The nanobody in this run covered a patch of helices and loops on an Spx/MgsR family transcriptional regulator from Gammaproteobacteria. It was a largely polar surface, with charged side chains among threonines and a glutamine. The structures and effects described here were computed by a structural model and have not been verified by measurement.

Target sequence: MIKLYGIKNCDTVRKARKWLEQKGIEHTFTDYRDEPLSKSELNGWYDAVGDKLLNKRSTTWKQLSDAERSADSKDAIVGLLAQHPTLIKRPVLVKADTVHVGFSDKDYQQFF

Starting nanobody: EVQLVESGGGLVQAGGSLRLSCVASGIYEFGDGMAWYRQPPGNERDWVATIGSRGTAYADSVKGRFTVSRDNAKNTLYLQMNSLEPEDTATYYCWDDDREIWGQGTLVTVSS

The predicted pose of the binder on its target:
């Protein structure tokens, strides 16, 4: 089962959803502001993609304190992601044991 | 569909001031976080300022000179730019963090 996570009003997420639909790929979509992610899920994603999971472009990131931005342990980063969903690089694609963040046509063509 | 339209750019002498506006078309509320970026000629887009539910943040190069604000009732984001320097010459872009969309840009040229 292909699972896609993100924020439904995000243009990048909409592009990914349209790409999957146009290719006839069955998938689920979860908006993680409506259905908050567990730390267990975030830990698993961080293990798979590491620091790529962290969206440093986000406005939330720009507003964090210096102490918060200096966090570099897994526990600290996952804690920030759980507390501030916009810090999660979106969309997140889960296919079996593979986790991918972001969307491009080229990347998705490689996974399917 | 949301479109972001910047205005207020132009030619100004060093030491001068400009106020940029960004209006969301058609519908509706800006996302939680909004930002201004700028792209100097021949360079990449650089972050300038952010406003969101947690307040504001500024790039070091503009602190004390630029002020970001928003009027949610008018669906408008502002950037007040004072004490302009030639190095501030760039195309200025509005960014909606939730939707991950850019405006079309407005050119600011600061002459010595």
């Amino acid at each position: 089962m292909i699972k896609l996570y993100g924020i439904k009003n995000c243009d990048t997420v909409r592009k990914a959803r349209k790409w999957l639909e146009q290719k006839g790929i069955e998938h689920t979509f979860t908006d993680y502001r409506d259905e908050p992610l567990s730390k267990s899920e975030l830990n698993g994603w961080y293990d798979a993609v590491g620091d790529k999971l962290l969206n440093k472009r986000s406005t939330t990131w720009k507003q964090l304190s210096d102490a918060e931005r200096s966090a570099d342990s897994k526990d600290a980063i996952v804690g920030l992601l759980a507390q501030h969903p916009t810090l999660i690089k979106r969309p997140v694609l889960v296919k079996a044991d593979t986790v991918h963040v972001g969307f491009s046509d080229k990347d998705y063509q490689q996974f399917f | 569909e949301v479109q972001l339209v910047e205005s207020g750019g132009g030619l100004v002498q060093a030491g001068g001031s400009l106020r940029l506006s960004c209006v969301a078309s058609g519908i509706y509320e800006f996302g939680d976080g909004m930002a201004w970026y700028r792209q100097p000629p021949g360079n990449e887009r650089d972050w300038v300022a952010t406003i969101g539910s947690r307040g504001t943040a500024y790039a070091d190069s503009v602190k004390g000179r630029f002020t970001v604000s928003r009027d949610n009732a008018k669906n408008t984001l502002y950037l007040q730019m004072n004490s302009l320097e030639p190095e501030d010459t760039a195309t200025y872009y509005c960014w909606d963090d939730d939707r991950e969309i850019w405006g079309q840009g407005t050119l600011v040229t600061v002459s010595s």

Residues are numbered sequentially along each chain, without an antibody numbering scheme. At the start, the binder's CDR3 lay along the target's Cys10, Asp11 and Thr12 and reached Arg33, Thr59 and Arg90. CDR2 met the target's Gln63, while framework residue Trp47 rested on its Lys62. Each mutant was made from the incumbent, the best design so far, and compared with it.

## Mutant 1: Ser53Ala

The Ser53Ala variant's predicted affinity for the target was maintained. Serine and alanine alike only grazed the target's Gln63 from CDR2, so the hydroxyl seemed to contribute little. The starting design remained the incumbent.

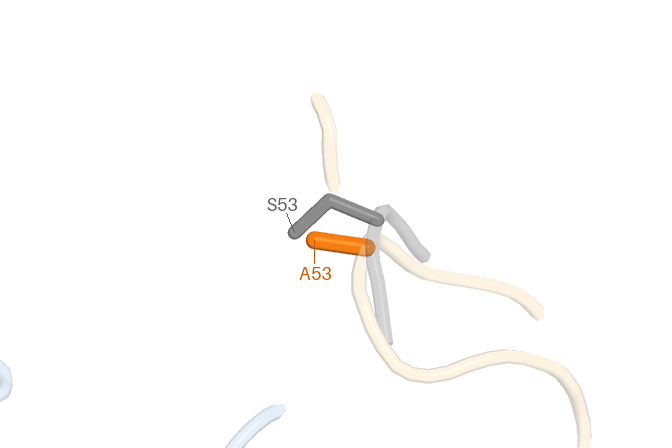
Ser53Ala, with the old side chain gray and the new one orange; target residues are blue in these close-ups, but none is near enough to appear here. Each close-up shows one of several predicted models, with close polar atoms joined by dashes; the description keeps to bonds found in a majority of the models.

## Mutant 2: Ile51Val and Gly55Ser

Introducing Ile51Val and Gly55Ser gave much looser predicted binding. In CDR2, Ile51 had brushed the target's Gln63 and Gly55 had hydrogen-bonded to it through the backbone, but the mutant could not be placed reliably. The loop may need glycine's conformational freedom, though the two edits could not be separated.

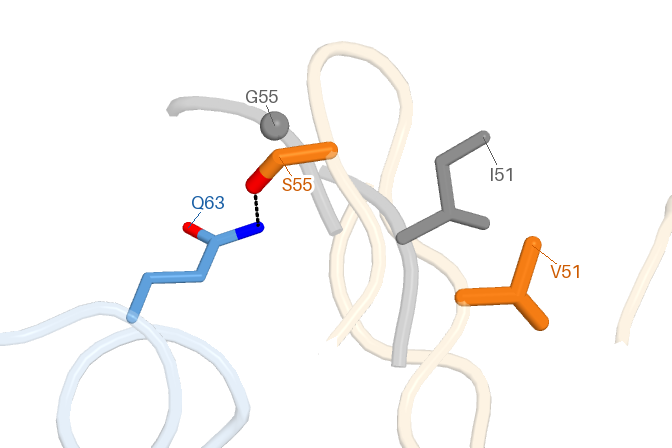
Ile51Val and Gly55Ser beside the target's Gln63.

## Mutant 3: Asp32Phe

Against the incumbent, Asp32Phe likely lost on binding. This CDR1 aspartate had no consistent target contact, whereas phenylalanine packed against the target's Arg33. The added contact leaves the loss unexplained.

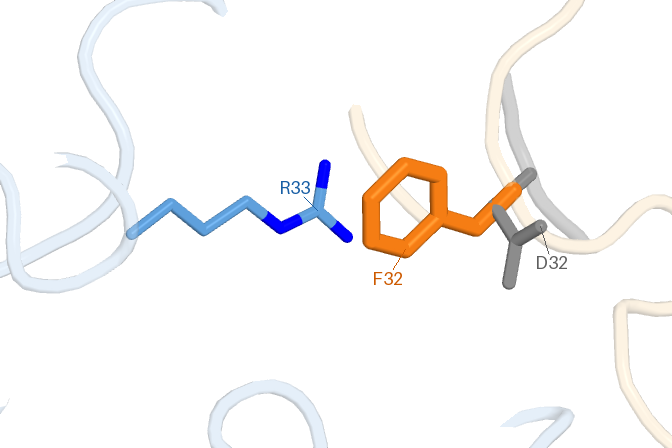
Asp32Phe with the target's Arg33.

## Mutant 4: Glu100Arg

The Glu100Arg variant's predicted affinity fell sharply. In CDR3, glutamate had packed against the target's Cys10 and Arg90, hydrogen-bonded to Thr12 and formed a salt bridge with Arg90. With arginine, no convincing complex emerged, probably because a positive charge now faced another.

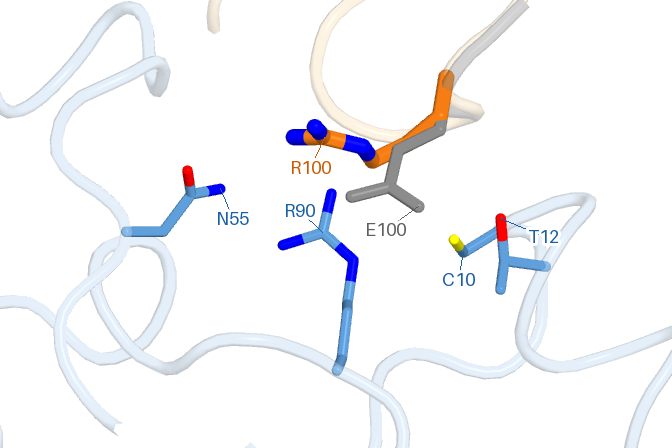
Glu100Arg among the target's Cys10, Thr12, Asn55 and Arg90.

## Mutant 5: Asp97Ile

With Asp97Ile, modelled binding became far looser. This CDR3 aspartate had nestled against the target's Ser58 and Thr59, hydrogen-bonding to both the side chain and backbone of Thr59, while its own backbone bonded to Arg90. Isoleucine's side chain cannot hydrogen-bond, which plausibly explains why the model found no dependable binding position.

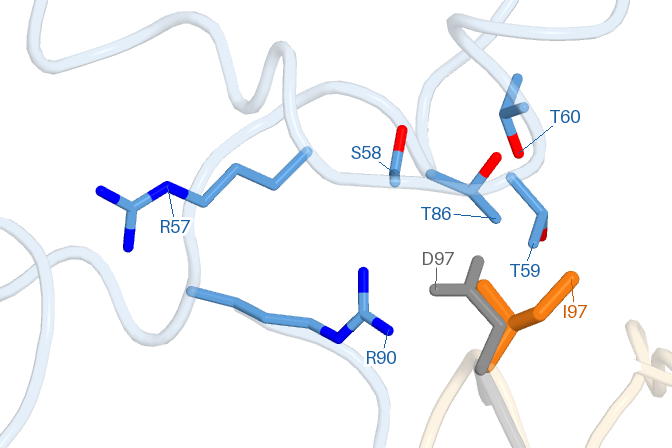
Asp97Ile near the target's Ser58, Thr59 and Arg90.

## Mutant 6: Arg99Pro

Arg99Pro likely lost to the incumbent by a wide margin. Arg99 had tied CDR3 to the target's Asp11 through a backbone-to-backbone hydrogen bond, and the mutant's placement was uncertain. Proline lacks an amide hydrogen and restricts the backbone, either of which could have disrupted that pairing.

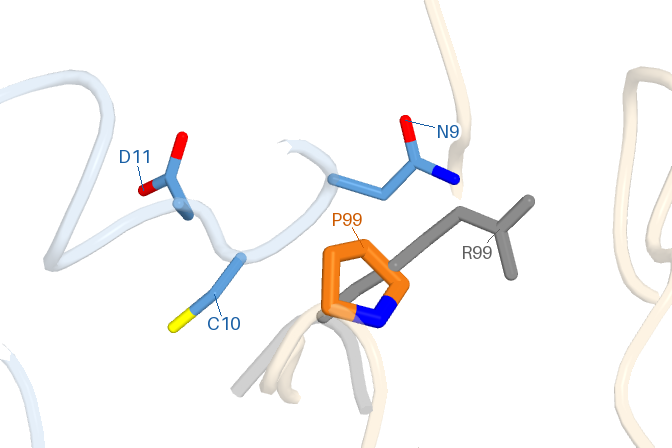
Arg99Pro, laid onto the earlier design's pose, beside the target's Asn9, Cys10 and Asp11.

## Mutant 7: Asp98Tyr

The computed affinity of the Asp98Tyr variant decreased. Tyrosine kept this CDR3 position's backbone bond to the target's Arg90 and packed against Ile7, Asn9 and Arg33, but gave up the salt bridge to Arg33. Packing was apparently a poor substitute for a polar link to that arginine.

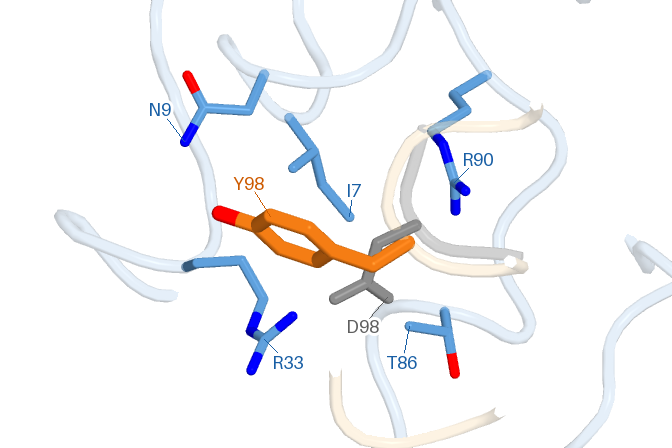
Asp98Tyr with the target's Ile7, Asn9, Arg33 and Arg90.

## Mutant 8: Arg99Tyr

Introducing Arg99Tyr gave tighter predicted binding. Tyrosine preserved the backbone bond to the target's Asp11 and added packing against Asn9. In CDR1, Glu29 gained a hydrogen bond to Asn9, and Asp32 began touching and hydrogen-bonding to the target's Thr86. The ring may have helped seat both loops, and this mutant became the incumbent.

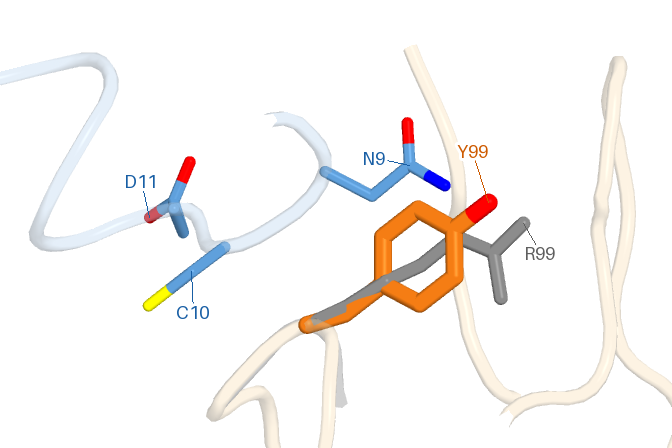
Arg99Tyr alongside the target's Asn9, Cys10 and Asp11.

## Mutant 9: Thr50Asp and Glu100Ala

Against the new incumbent, Thr50Asp with Glu100Ala likely lost heavily on binding. In CDR2, Thr50 had packed against the target's Thr59, Lys62 and Gln63; aspartate kept the Thr59 contact and hydrogen-bonded to Gln63. Ala100 lost glutamate's bonds to Thr12 and Arg90 and hardly reached the target. The binder's Arg54 also lost a backbone bond to Gln63, and its Glu1 came near the like-charged target Asp11. Removing the acid at 100 is a plausible cause, but neither edit was tested alone.

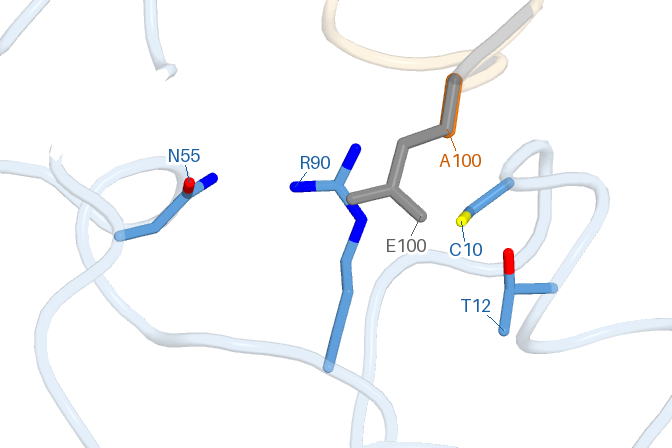
Glu100Ala near the target's Cys10, Thr12, Asn55 and Arg90.

## Mutant 10: Asp32Phe with Tyr99 in place

The Asp32Phe variant's predicted affinity decreased on this background too. By now Asp32 had a salt bridge to the target's Arg33 and hydrogen bonds to Thr60 and Thr86. Phenylalanine replaced these with packing on Ile7, Arg33 and Thr86, and the binder's Arg54 lost its backbone bond to Gln63. Since phenylalanine also hurt before those aspartate bonds existed, the ring itself may fit poorly.

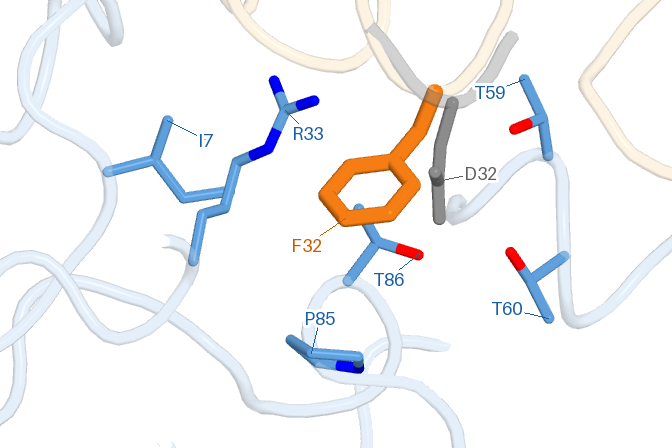
Asp32Phe among the target's Ile7, Arg33, Thr60 and Thr86.

## Mutant 11: Glu100Asp

With Glu100Asp, modelled binding tightened. The shorter acid kept the hydrogen bond to the target's Thr12 and formed its salt bridge with Arg57 instead of Arg90. The binder's Asp97 took up a salt bridge with Arg90 and its Asp98 paired backbones with Cys10, although Glu29 lost its bond to Asn9. Keeping the charge on a shorter side chain perhaps let CDR3 settle closer. This became the incumbent.

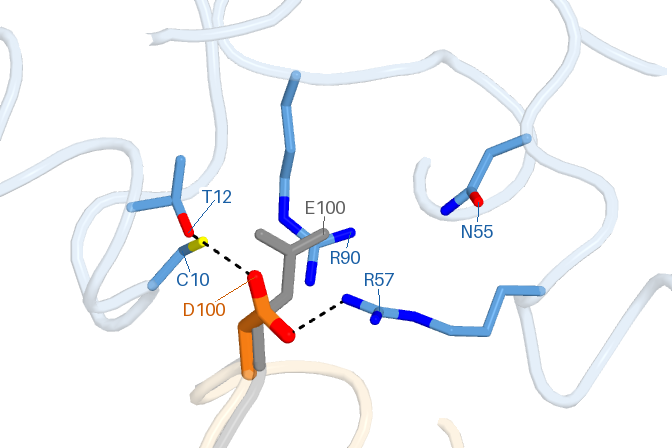
Glu100Asp with the target's Cys10, Thr12, Arg57 and Arg90.

## Mutant 12: Met34Leu

Met34Leu likely lost badly to the incumbent on binding. Both residues only skimmed the target's Thr59, but the binder's nearby Asp32 lost its contacts with Arg33 and Thr86. Branched leucine may have shifted CDR1, an indirect effect.

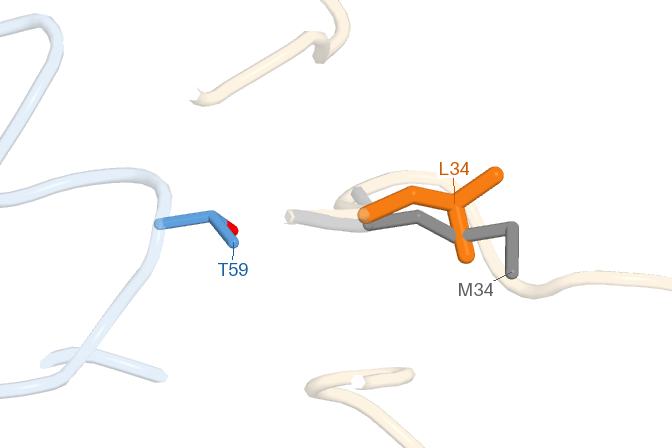
Met34Leu near the target's Thr59.

## Mutant 13: Asp32Ile and Asp98Gln

The predicted affinity of the variant carrying Asp32Ile and Asp98Gln increased. Both aspartates had formed salt bridges with the target's Arg33. Ile32 kept only the packing against Thr86, while Gln98 hydrogen-bonded to Arg33, retained the backbone pairing with Cys10 and added packing on Asn9. The binder's Thr50 and Asp97 shed some packing. Relieving two acids crowded around one arginine may have helped, but neither edit can be credited alone. Both were carried forward.

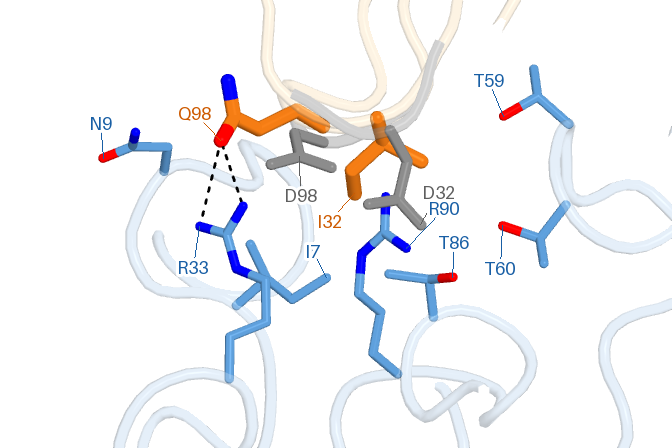
Asp32Ile and Asp98Gln around the target's Asn9, Arg33 and Thr86.

## Mutant 14: Tyr99Asn

Introducing Tyr99Asn loosened predicted binding. Asparagine kept the backbone bond to the target's Asp11 but lost the packing against Asn9, supporting the idea that the ring contributed something of its own.

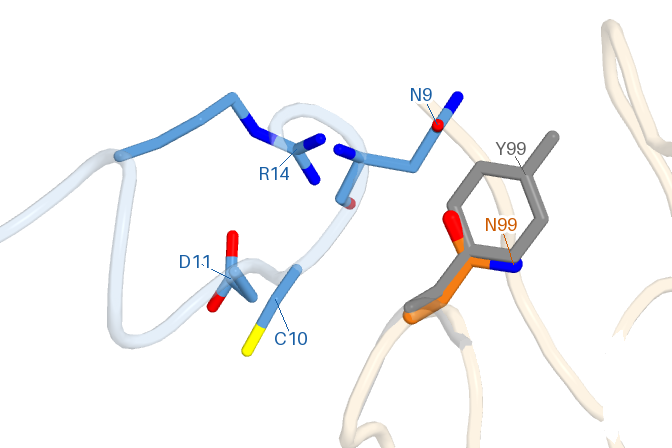
Tyr99Asn beside the target's Asn9, Cys10, Asp11 and Arg14.

## Mutant 15: Gly33Asp

Against the incumbent, Gly33Asp likely lost a great deal of binding. The CDR1 glycine had scarcely met the target's Thr59, whereas aspartate packed against it and made a hydrogen bond. Elsewhere, the binder's Thr50 and Trp102 gained packing, but Ile32, Arg54 and Ala57 lost contacts with the target's Thr86, Gln63 and Lys62, respectively. Making room for a side chain seemingly displaced the binder.

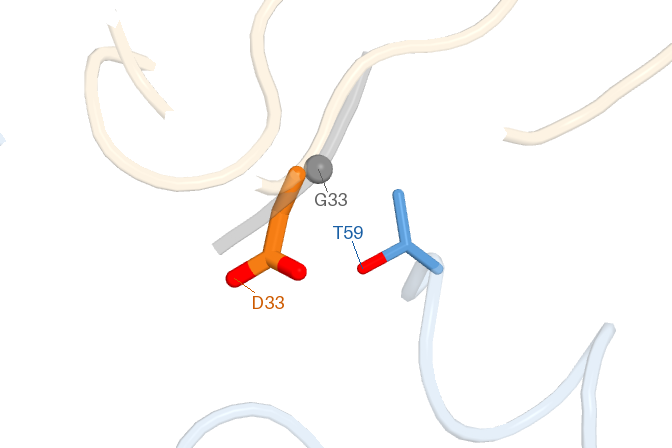
Gly33Asp against the target's Thr59.

## Mutant 16: Arg54Tyr

The Arg54Tyr variant's computed affinity stayed about level. Tyrosine preserved this CDR2 position's packing and backbone bond with the target's Gln63. It lost arginine's salt bridge to Glu68, which was apparently dispensable. The incumbent stayed.

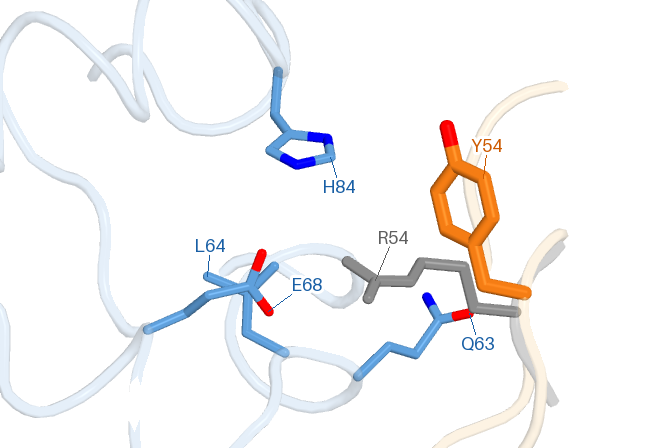
Arg54Tyr with the target's Gln63, Leu64, Glu68 and His84.

## Mutant 17: Gly33Thr

With Gly33Thr, predicted binding became much looser. Where glycine had lightly touched the target's Thr59, threonine left the model without a trustworthy complex. As with aspartate, the likely problem was too little room, or a backbone shape that needs glycine.

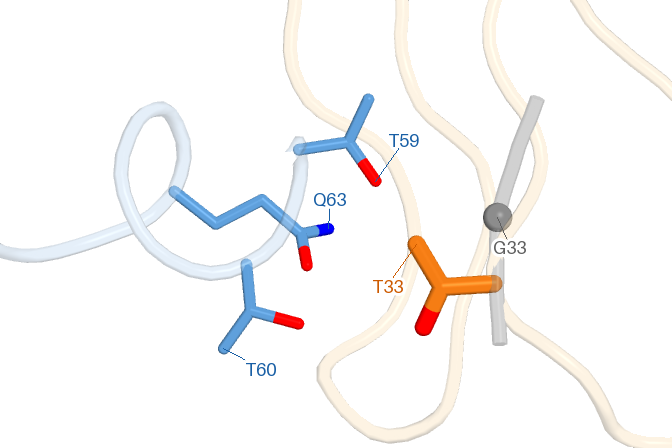
Gly33Thr near the target's Thr59, Thr60 and Gln63.

## What the target wants

The best design was mutant 13, carrying Asp32Ile, Asp98Gln, Arg99Tyr and Glu100Asp. It was predicted to bind far better than the start, with a confidently modelled interface.

Final nanobody: EVQLVESGGGLVQAGGSLRLSCVASGIYEFGIGMAWYRQPPGNERDWVATIGSRGTAYADSVKGRFTVSRDNAKNTLYLQMNSLEPEDTATYYCWDDQYDIWGQGTLVTVSS

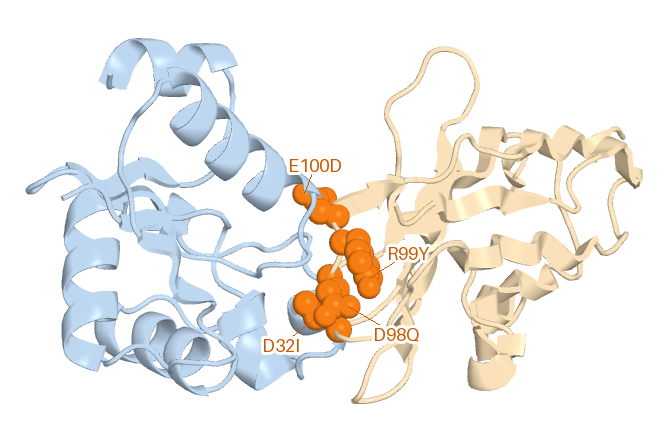
The final complex, with the target pale blue, the binder pale orange and the side chains that differ from the start as orange spheres.

The predictions favored an interface carried by CDR3. They preferred aspartate at binder position 97, bonded to the target's Thr59 and Arg90, and a short acid at 100, bonded to Thr12. In between, the backbones of 98 and 99 paired with the target's Cys10 and Asp11. Position 98 did best with a side chain able to bond to Arg33, and 99 with tyrosine against Asn9.

In CDR1, the predictions favored glycine at 33, methionine at 34 and, in company with Gln98, isoleucine at 32 against the target's Thr86. CDR2 held the target's Gln63 largely through its backbone, and tolerated the swaps tried at 53 and 54.

The edits to avoid were those that put a positive charge at 100, a hydrophobic residue at 97, proline at 99, an aromatic ring at 32 or 98, or a side chain at 33. On this polar surface, extra packing seemed to pay only when the existing backbone bonds and key polar links survived.